The target is the uncharacterized N-acetyltransferase ycf52 from Pyropia yezoensis.

Target sequence: MIFWKNFFQNSNINASSEKNFKKLIVLDKTCDKIEFKDIYLSSNKNINLYELEQLCDSVGWVKRPLKKVKIALKNSSIIISLIQKKDANSKLVGFARATSDNGFNATIWDVVIHPDFQGLGLGKVVIHQLIQQLRQAEISTITLFAEPDVVSFYKKLGFIKDPDGVKGMFWYPR

Starting minibinder sequence: YLVIMADANPVVLTAKNGKEVLAIPVTDLDGNPKTLYIFEDKDGNLRARPIDAKDANDATLDAIAAQ

Predicted complex (target, then binder):
């Protein structure tokens, strides 16, 4: 008997009628093992700040003032989160946001995947979903700032480093 | 690993040889619609095969179920 048939037949997988949640199916490409990680992609802007802080802490980020994080979330045009639902529990395991003038430009910020969920292609999923939603909103240009060790990751997703010689410049308080 | 988004509830299909196959409407990372077939092969191993939606016909189902 194939136990996964009952899982999917009785599932609440309904991406078309519940537009803020989509089930992700993560498969081992070896075909010897199918892994159902119970991971959902959400576009819900109501983010639990404690869970976001825990996720950021898991990847070694310096803690940020929660008041500023709340302001940043409020002013983000799109928020994508990955949630593991296991039994009665849920856990934020992925996050990204975009800010935009809603016409010309959007910038992607705070891309993070929980260490226990890295190596599964979930970072690619989050970025693709952000780009797809921004393009549906007719945003002309999508930018980000990548640390050196992830430049190749974003290049594989179609981002161009320094197009036409344009440089990013930063101002820091002294 | 392969990560895809489920678009709708899965259905159980029965091939000509009587074998049951789970079919899930999905979208791949490039936005292309596909049907994900999940089945047991002849050796009892659980397999997953994403097929372009245009090719998700009875002949494809029968070929998958024969594996």

Every structure described here, like every gain, loss or neutral effect, is computed rather than measured.

Binder V3, in the first strand, rests against target L24, V26, G121, L122 and V125. What does V3->M do?

Prediction: The replacement is computed to be unfavorable, and the starting design remains the current lead. The variant has no reliable bound structure. Methionine may be too long for the hydrophobic recess that valine occupies.

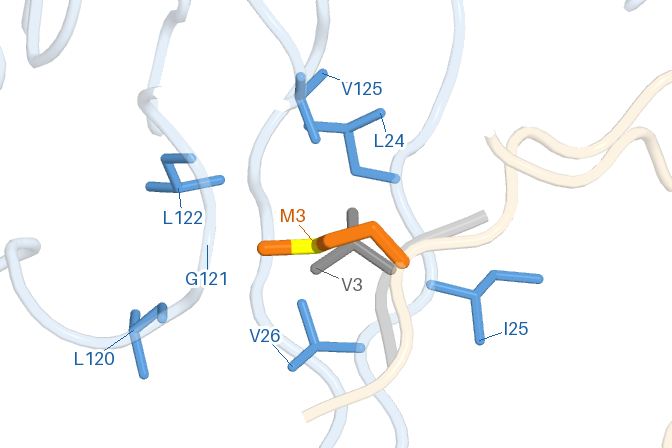
V3->M near target L24, V26, L122 and V125, with the old side chain gray, the new one orange and target residues blue. Each close-up shows one of several predicted models, with close polar atoms joined by dashes; only those that persist from model to model count as bonds in the text.

Binder loop residue A8 grazes target I13, while binder L29 lies against target K124, V125 and H128 and hydrogen-bonds to H128 through its backbone. How does A8->L/L29->S fare?

Prediction: The pair gives a predicted loss and is dropped. Its placement on the target is uncertain. Serine probably gives up leucine's nonpolar contact with the target helix, but the two replacements cannot be judged separately.

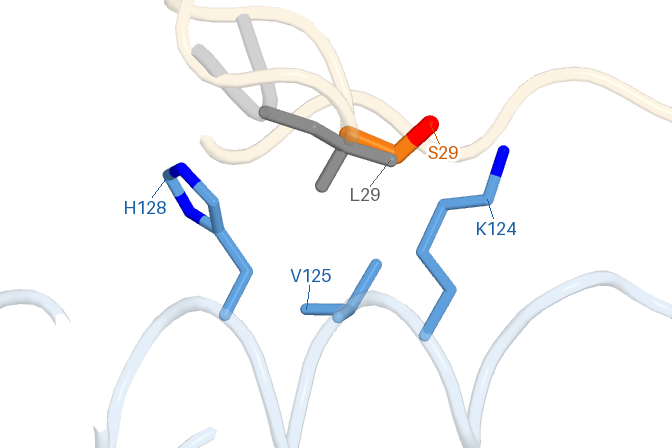
L29->S beside target K124, V125 and H128.

Binder Y1 touches target V26, D28, E35 and L120. What follows from Y1->V?

Prediction: Predicted binding is reduced, so tyrosine stays. No dependable complex emerges, but valine is plausibly too small to cover the surface that the aromatic ring spans.

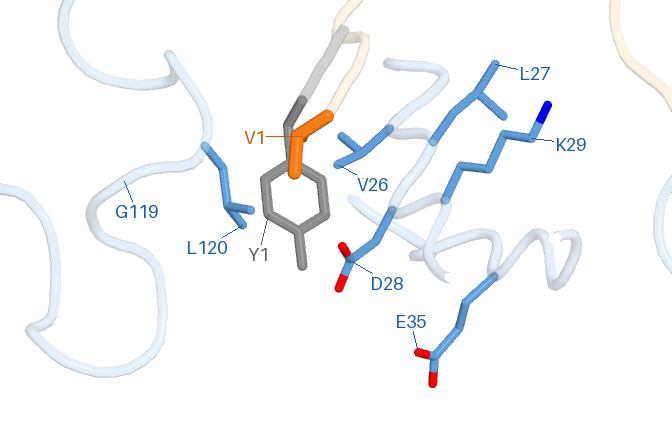
Y1->V with target V26, D28, E35 and L120.

Binder I4, in the first strand, shares a backbone hydrogen bond with target I25. Does I4->L matter?

Prediction: There is a large predicted gain, and this variant becomes the current lead. Leucine keeps the same backbone bond. Nearby, binder M5 picks up contact with target K22 and binder A6 with target K23, while binder V3 loses target V26 and binder L29 stops packing against target H128. Moving the side-chain branch away from the backbone may let the paired strands settle better, though the contacts do not explain so large an effect.

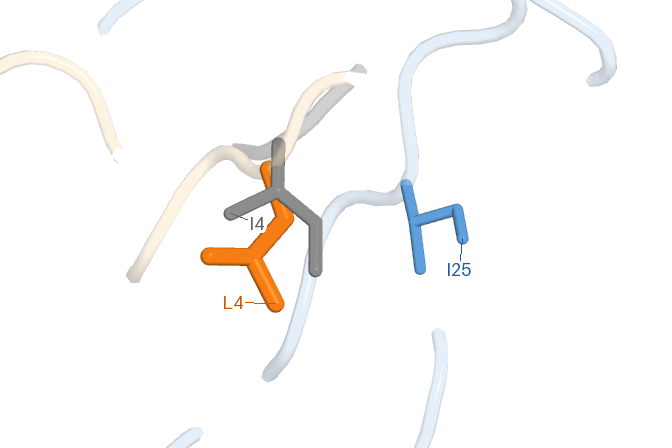
I4->L next to target I25.

In the fourth strand, binder L36 leans on target I25. What is the effect of L36->F?

Prediction: Predicted binding is greatly reduced, and leucine is retained. The ring reaches target I25, L27 and I34, while binder M5 loses target K22. Despite touching more of the target, phenylalanine may be too bulky or rigid for this hydrophobic patch.

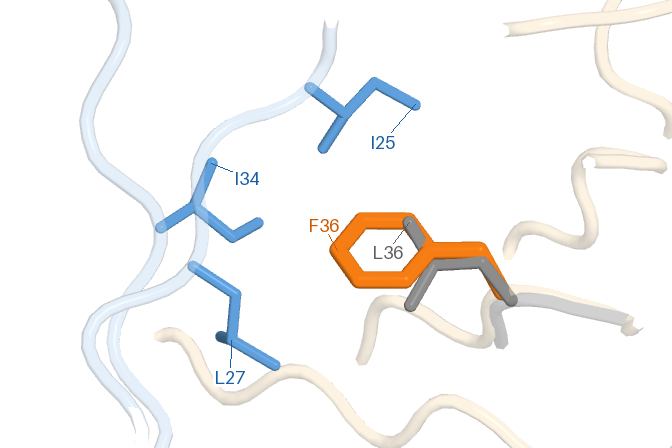
L36->F among target I25, L27 and I34.

Binder V26, in the third strand, only brushes target I25. How does V26->F compare with the current lead?

Prediction: It is computed to be strongly unfavorable and is set aside. The ring finds no lasting target contact. Elsewhere, binder V3, M5 and L29 gain contacts with target V26, L41 and H128, respectively, and binder A6 stops packing against target K23. The extra bulk may disturb the binder's own packing.

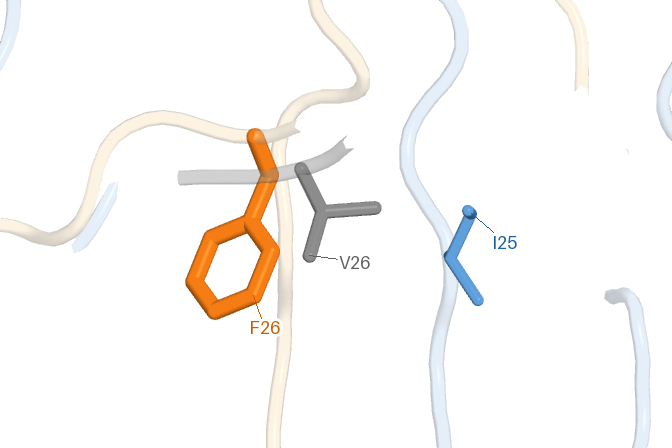
V26->F near target I25.

Binder Y1 still spans target V26, D28, E35 and L120. What happens with Y1->I?

Prediction: The result is a predicted loss, leaving the current lead in place. Isoleucine holds on to target L120 alone. Binder E40 and L46 gain contacts, but binder A48 and R49 lose their backbone bond and salt bridge to target D32. Like valine, isoleucine seems to lack the reach and flat face of tyrosine.

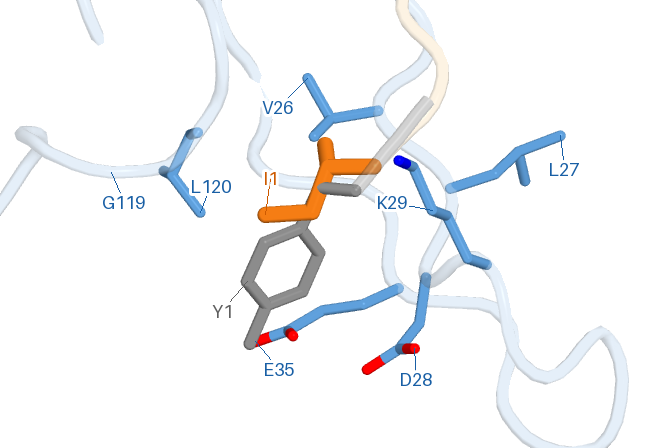
Y1->I with target V26, D28, E35 and L120.

Binder N45, in the fifth strand, has no persistent contact with the target. What does N45->E change?

Prediction: Predicted binding is improved, and E45 joins L4 in the current lead. The glutamate forms a salt bridge with target K33, and binder E20 gains contact with target M1. A longer, negatively charged side chain probably helps by reaching the positive lysine.

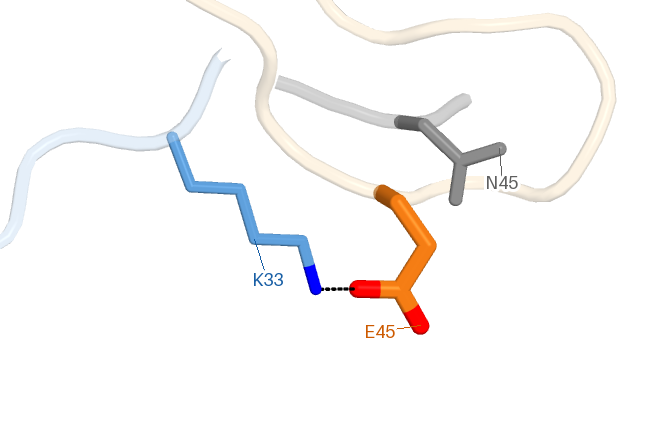
N45->E beside target K33.

Its binder neighbor L46 sits against target F3. How does L46->S turn out?

Prediction: A large predicted loss rules this variant out. Its bound arrangement is uncertain, but a small polar serine is probably a poor partner for the aromatic residues near the target's N-terminus.

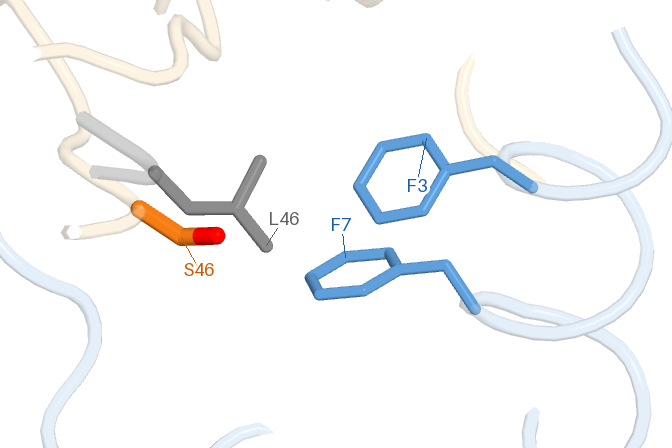
L46->S, overlaid on the earlier design's pose, with target F3 and F7.

Binder L2 pairs its backbone with target L27 and touches target L27 and K29, while binder L46 contacts target F3. What comes of L2->E/L46->P?

Prediction: The combination is computed to be favorable, and both replacements enter the current lead. Binder E2 keeps the backbone bond and the contact with target K29, adding a salt bridge to that lysine. Binder P46 rests on target W4, and binder E20 loses target M1. The charge pairing may help, and proline, unlike serine, offers a nonpolar ring to an aromatic neighbor. Neither replacement can be credited alone.

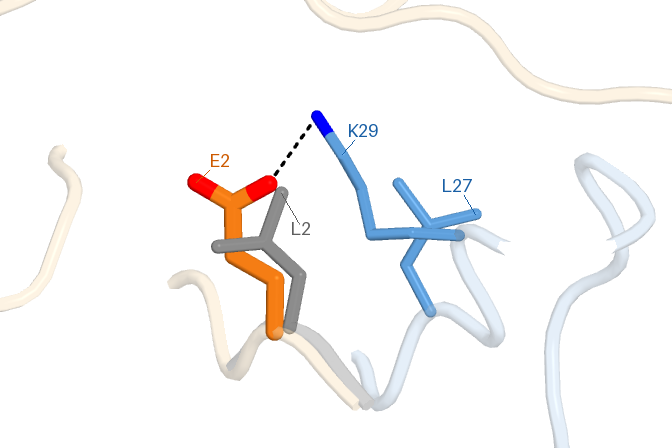
L2->E with target L27 and K29.

Binder loop residue N9 touches target N14 and hydrogen-bonds to its backbone. What does N9->D do?

Prediction: Predicted binding is essentially unchanged, and N9 is kept. Aspartate loses the hydrogen bond and only skims target N14, which suggests that this loop contact contributes little.

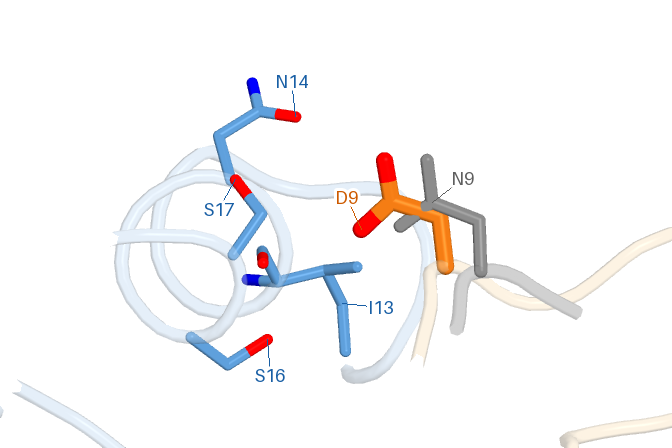
N9->D near target I13, N14, S16 and S17.

With binder N9 bonded to target N14 and binder D30 just grazing target H128, how does N9->S/D30->H perform?

Prediction: The computed effect is about neutral, so the current lead stands. Binder S9 lightly touches target I13, as binder H30 does target H128. Binder A6 loses its packing against target K23, and binder L29 its hydrogen bond to target H128. Both replaced positions appear tolerant, although opposing effects could cancel.

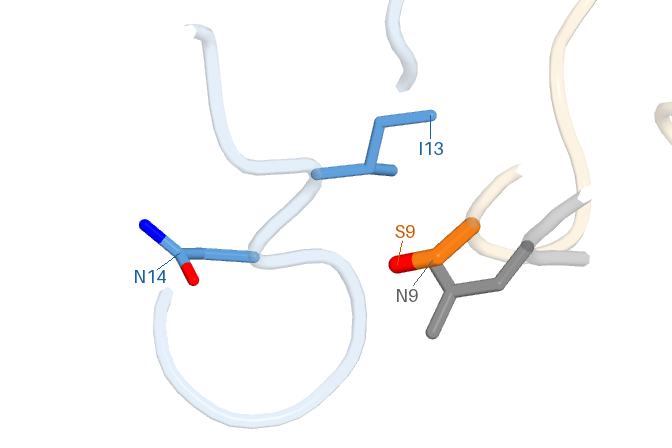
N9->S near target I13 and N14.

Binder E2 has a backbone bond to target L27 and a salt bridge to target K29. What is the effect of E2->D?

Prediction: Predicted binding is sharply reduced, and glutamate stays. Aspartate retains both interactions, but the binder shifts on the target. Binder V3, M5 and A6 gain contacts, while binder L22 leaves target F8 and binder L29 leaves target K124 and V125. Making the salt bridge with a shorter side chain may pull the binder out of position. Aspartate also generally suits strands less well than glutamate or leucine.

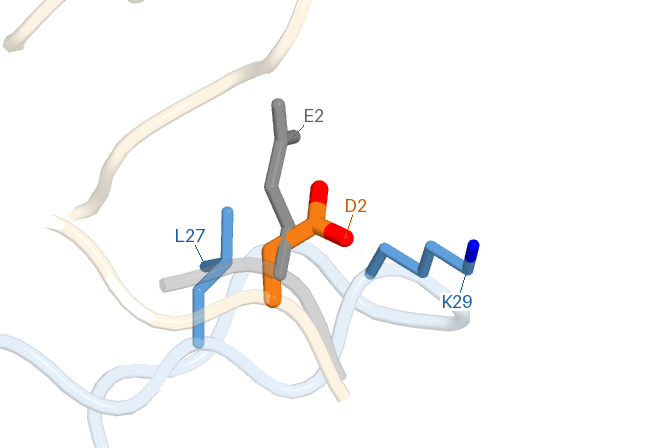
E2->D with target L27 and K29.

Binder L36 still contacts target I25. What follows from L36->V?

Prediction: This brings a large predicted loss and is not carried forward. No trustworthy placement is found. Valine may be too short to fill the space, and since the larger phenylalanine is also unfavorable, the site appears to need leucine's particular size and shape.

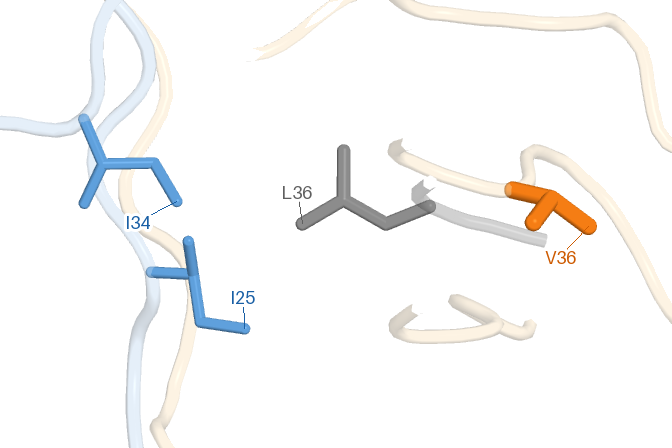
L36->V, overlaid on the earlier design's pose, with target I25 and I34.

Binder A48, in the fifth strand, pairs its backbone with target D32 and touches target I34. How does A48->W fare?

Prediction: Tryptophan is computed to be highly unfavorable, so alanine remains. The new residue contacts target L27, K29, D32, K33 and I34 and hydrogen-bonds to the backbones of D32 and K33. However, the original backbone pairing disappears, as does the contact of binder P50 with target L27. The large ring probably wedges the backbones apart.

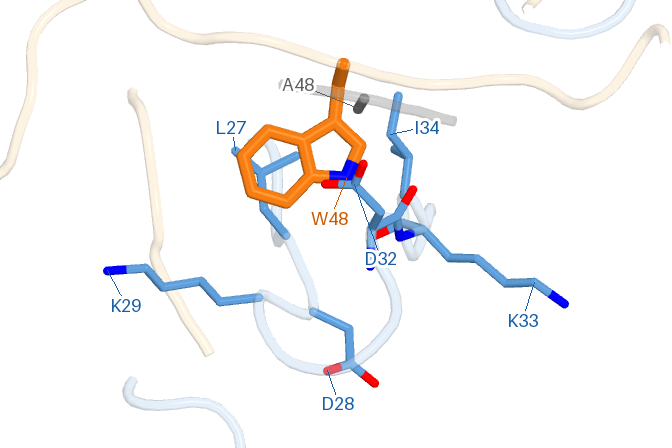
A48->W among target L27, K29, D32, K33 and I34.

Starting from the same alanine, set against target D32 and I34, what does A48->H give?

Prediction: The predicted loss is large, and the variant is discarded. Histidine touches target L27, D32, K33 and I34 and hydrogen-bonds to the D32 backbone, but the backbone-to-backbone pairing is gone. Binder Y1 also loses target E35, and binder E2 its salt bridge to target K29. Even this smaller ring seems to crowd the site.

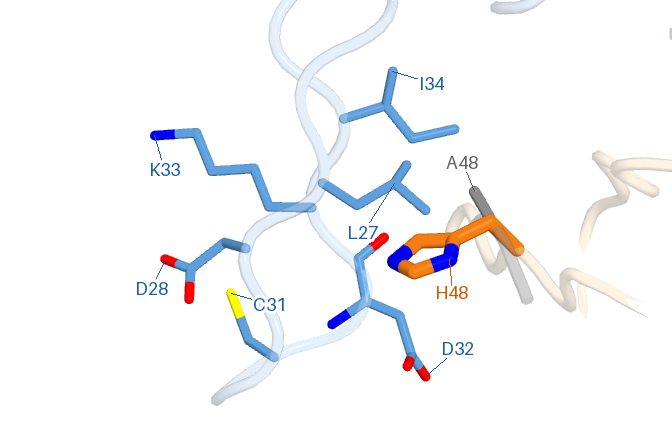
A48->H among target L27, D32, K33 and I34.

What if A48->K puts a flexible, charged side chain where the binder's alanine meets target D32 and I34?

Prediction: Predicted binding is greatly reduced, and the current lead keeps A48. Lysine lies against target L27, D32 and I34 and hydrogen-bonds to the backbones of target D28, C31 and K33. As with histidine, the backbone pairing, the contact with target E35 and the salt bridge to target K29 are lost. Such different side chains faring alike suggests that size is the problem.

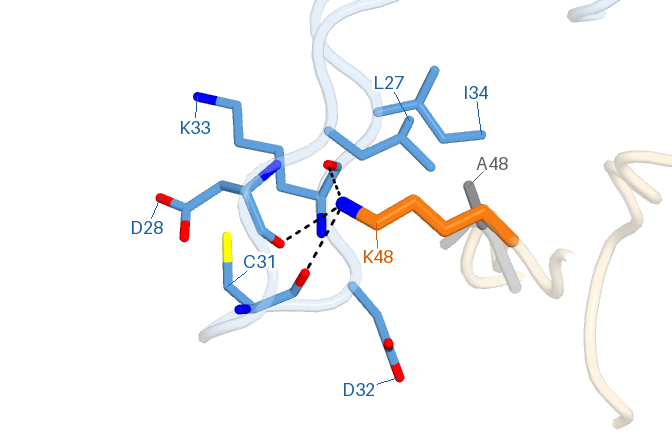
A48->K among target L27, D28, C31, D32, K33 and I34.

The best design overall carries L2->E/I4->L/N45->E/L46->P. It shows a large predicted gain over the start, and its interface is modelled with confidence.

Final sequence: YEVLMADANPVVLTAKNGKEVLAIPVTDLDGNPKTLYIFEDKDGEPRARPIDAKDANDATLDAIAAQ

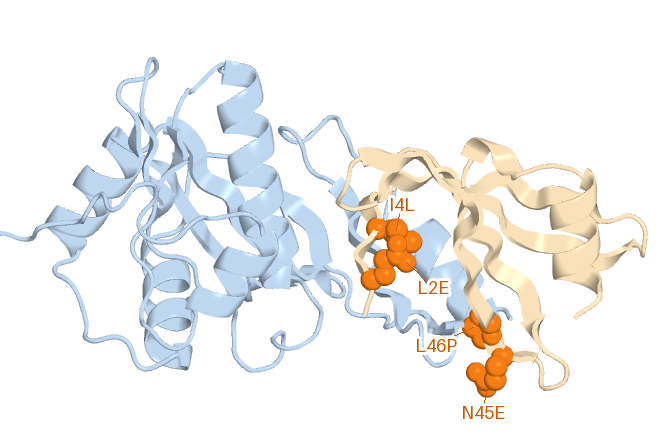
The whole final complex, with the target pale blue, the binder pale orange and side chains that differ from the start as orange spheres.

The predictions favor a binder whose first strand pairs with target K23, I25 and L27. Along this stretch they prefer a broad aromatic tyrosine at binder position 1, a compact valine at 3 and, above all, leucine over isoleucine at 4. Glutamate at 2, facing target K29, is favored together with proline at 46, facing target W4. Glutamate at 45 is also favored, although its salt bridge to target K33 does not persist in the final model.

Nonpolar side chains carry much of the remaining interface. Binder L22, I24 and I38 together cover target W4, F8, I25 and I34, binder L29 meets target K124 and V125, and binder L36 fits against target I25. A small alanine at binder position 48 allows backbone pairing with target D32, while binder loop positions 9 and 30 appear more forgiving.

In the binder, the predictions argue against valine or isoleucine at 1, aspartate at 2, methionine at 3, phenylalanine at 26, resizing L36, serine at 46 and bulky residues at 48. Extra contacts are not expected to strengthen binding when they come at the cost of backbone pairing or a close fit.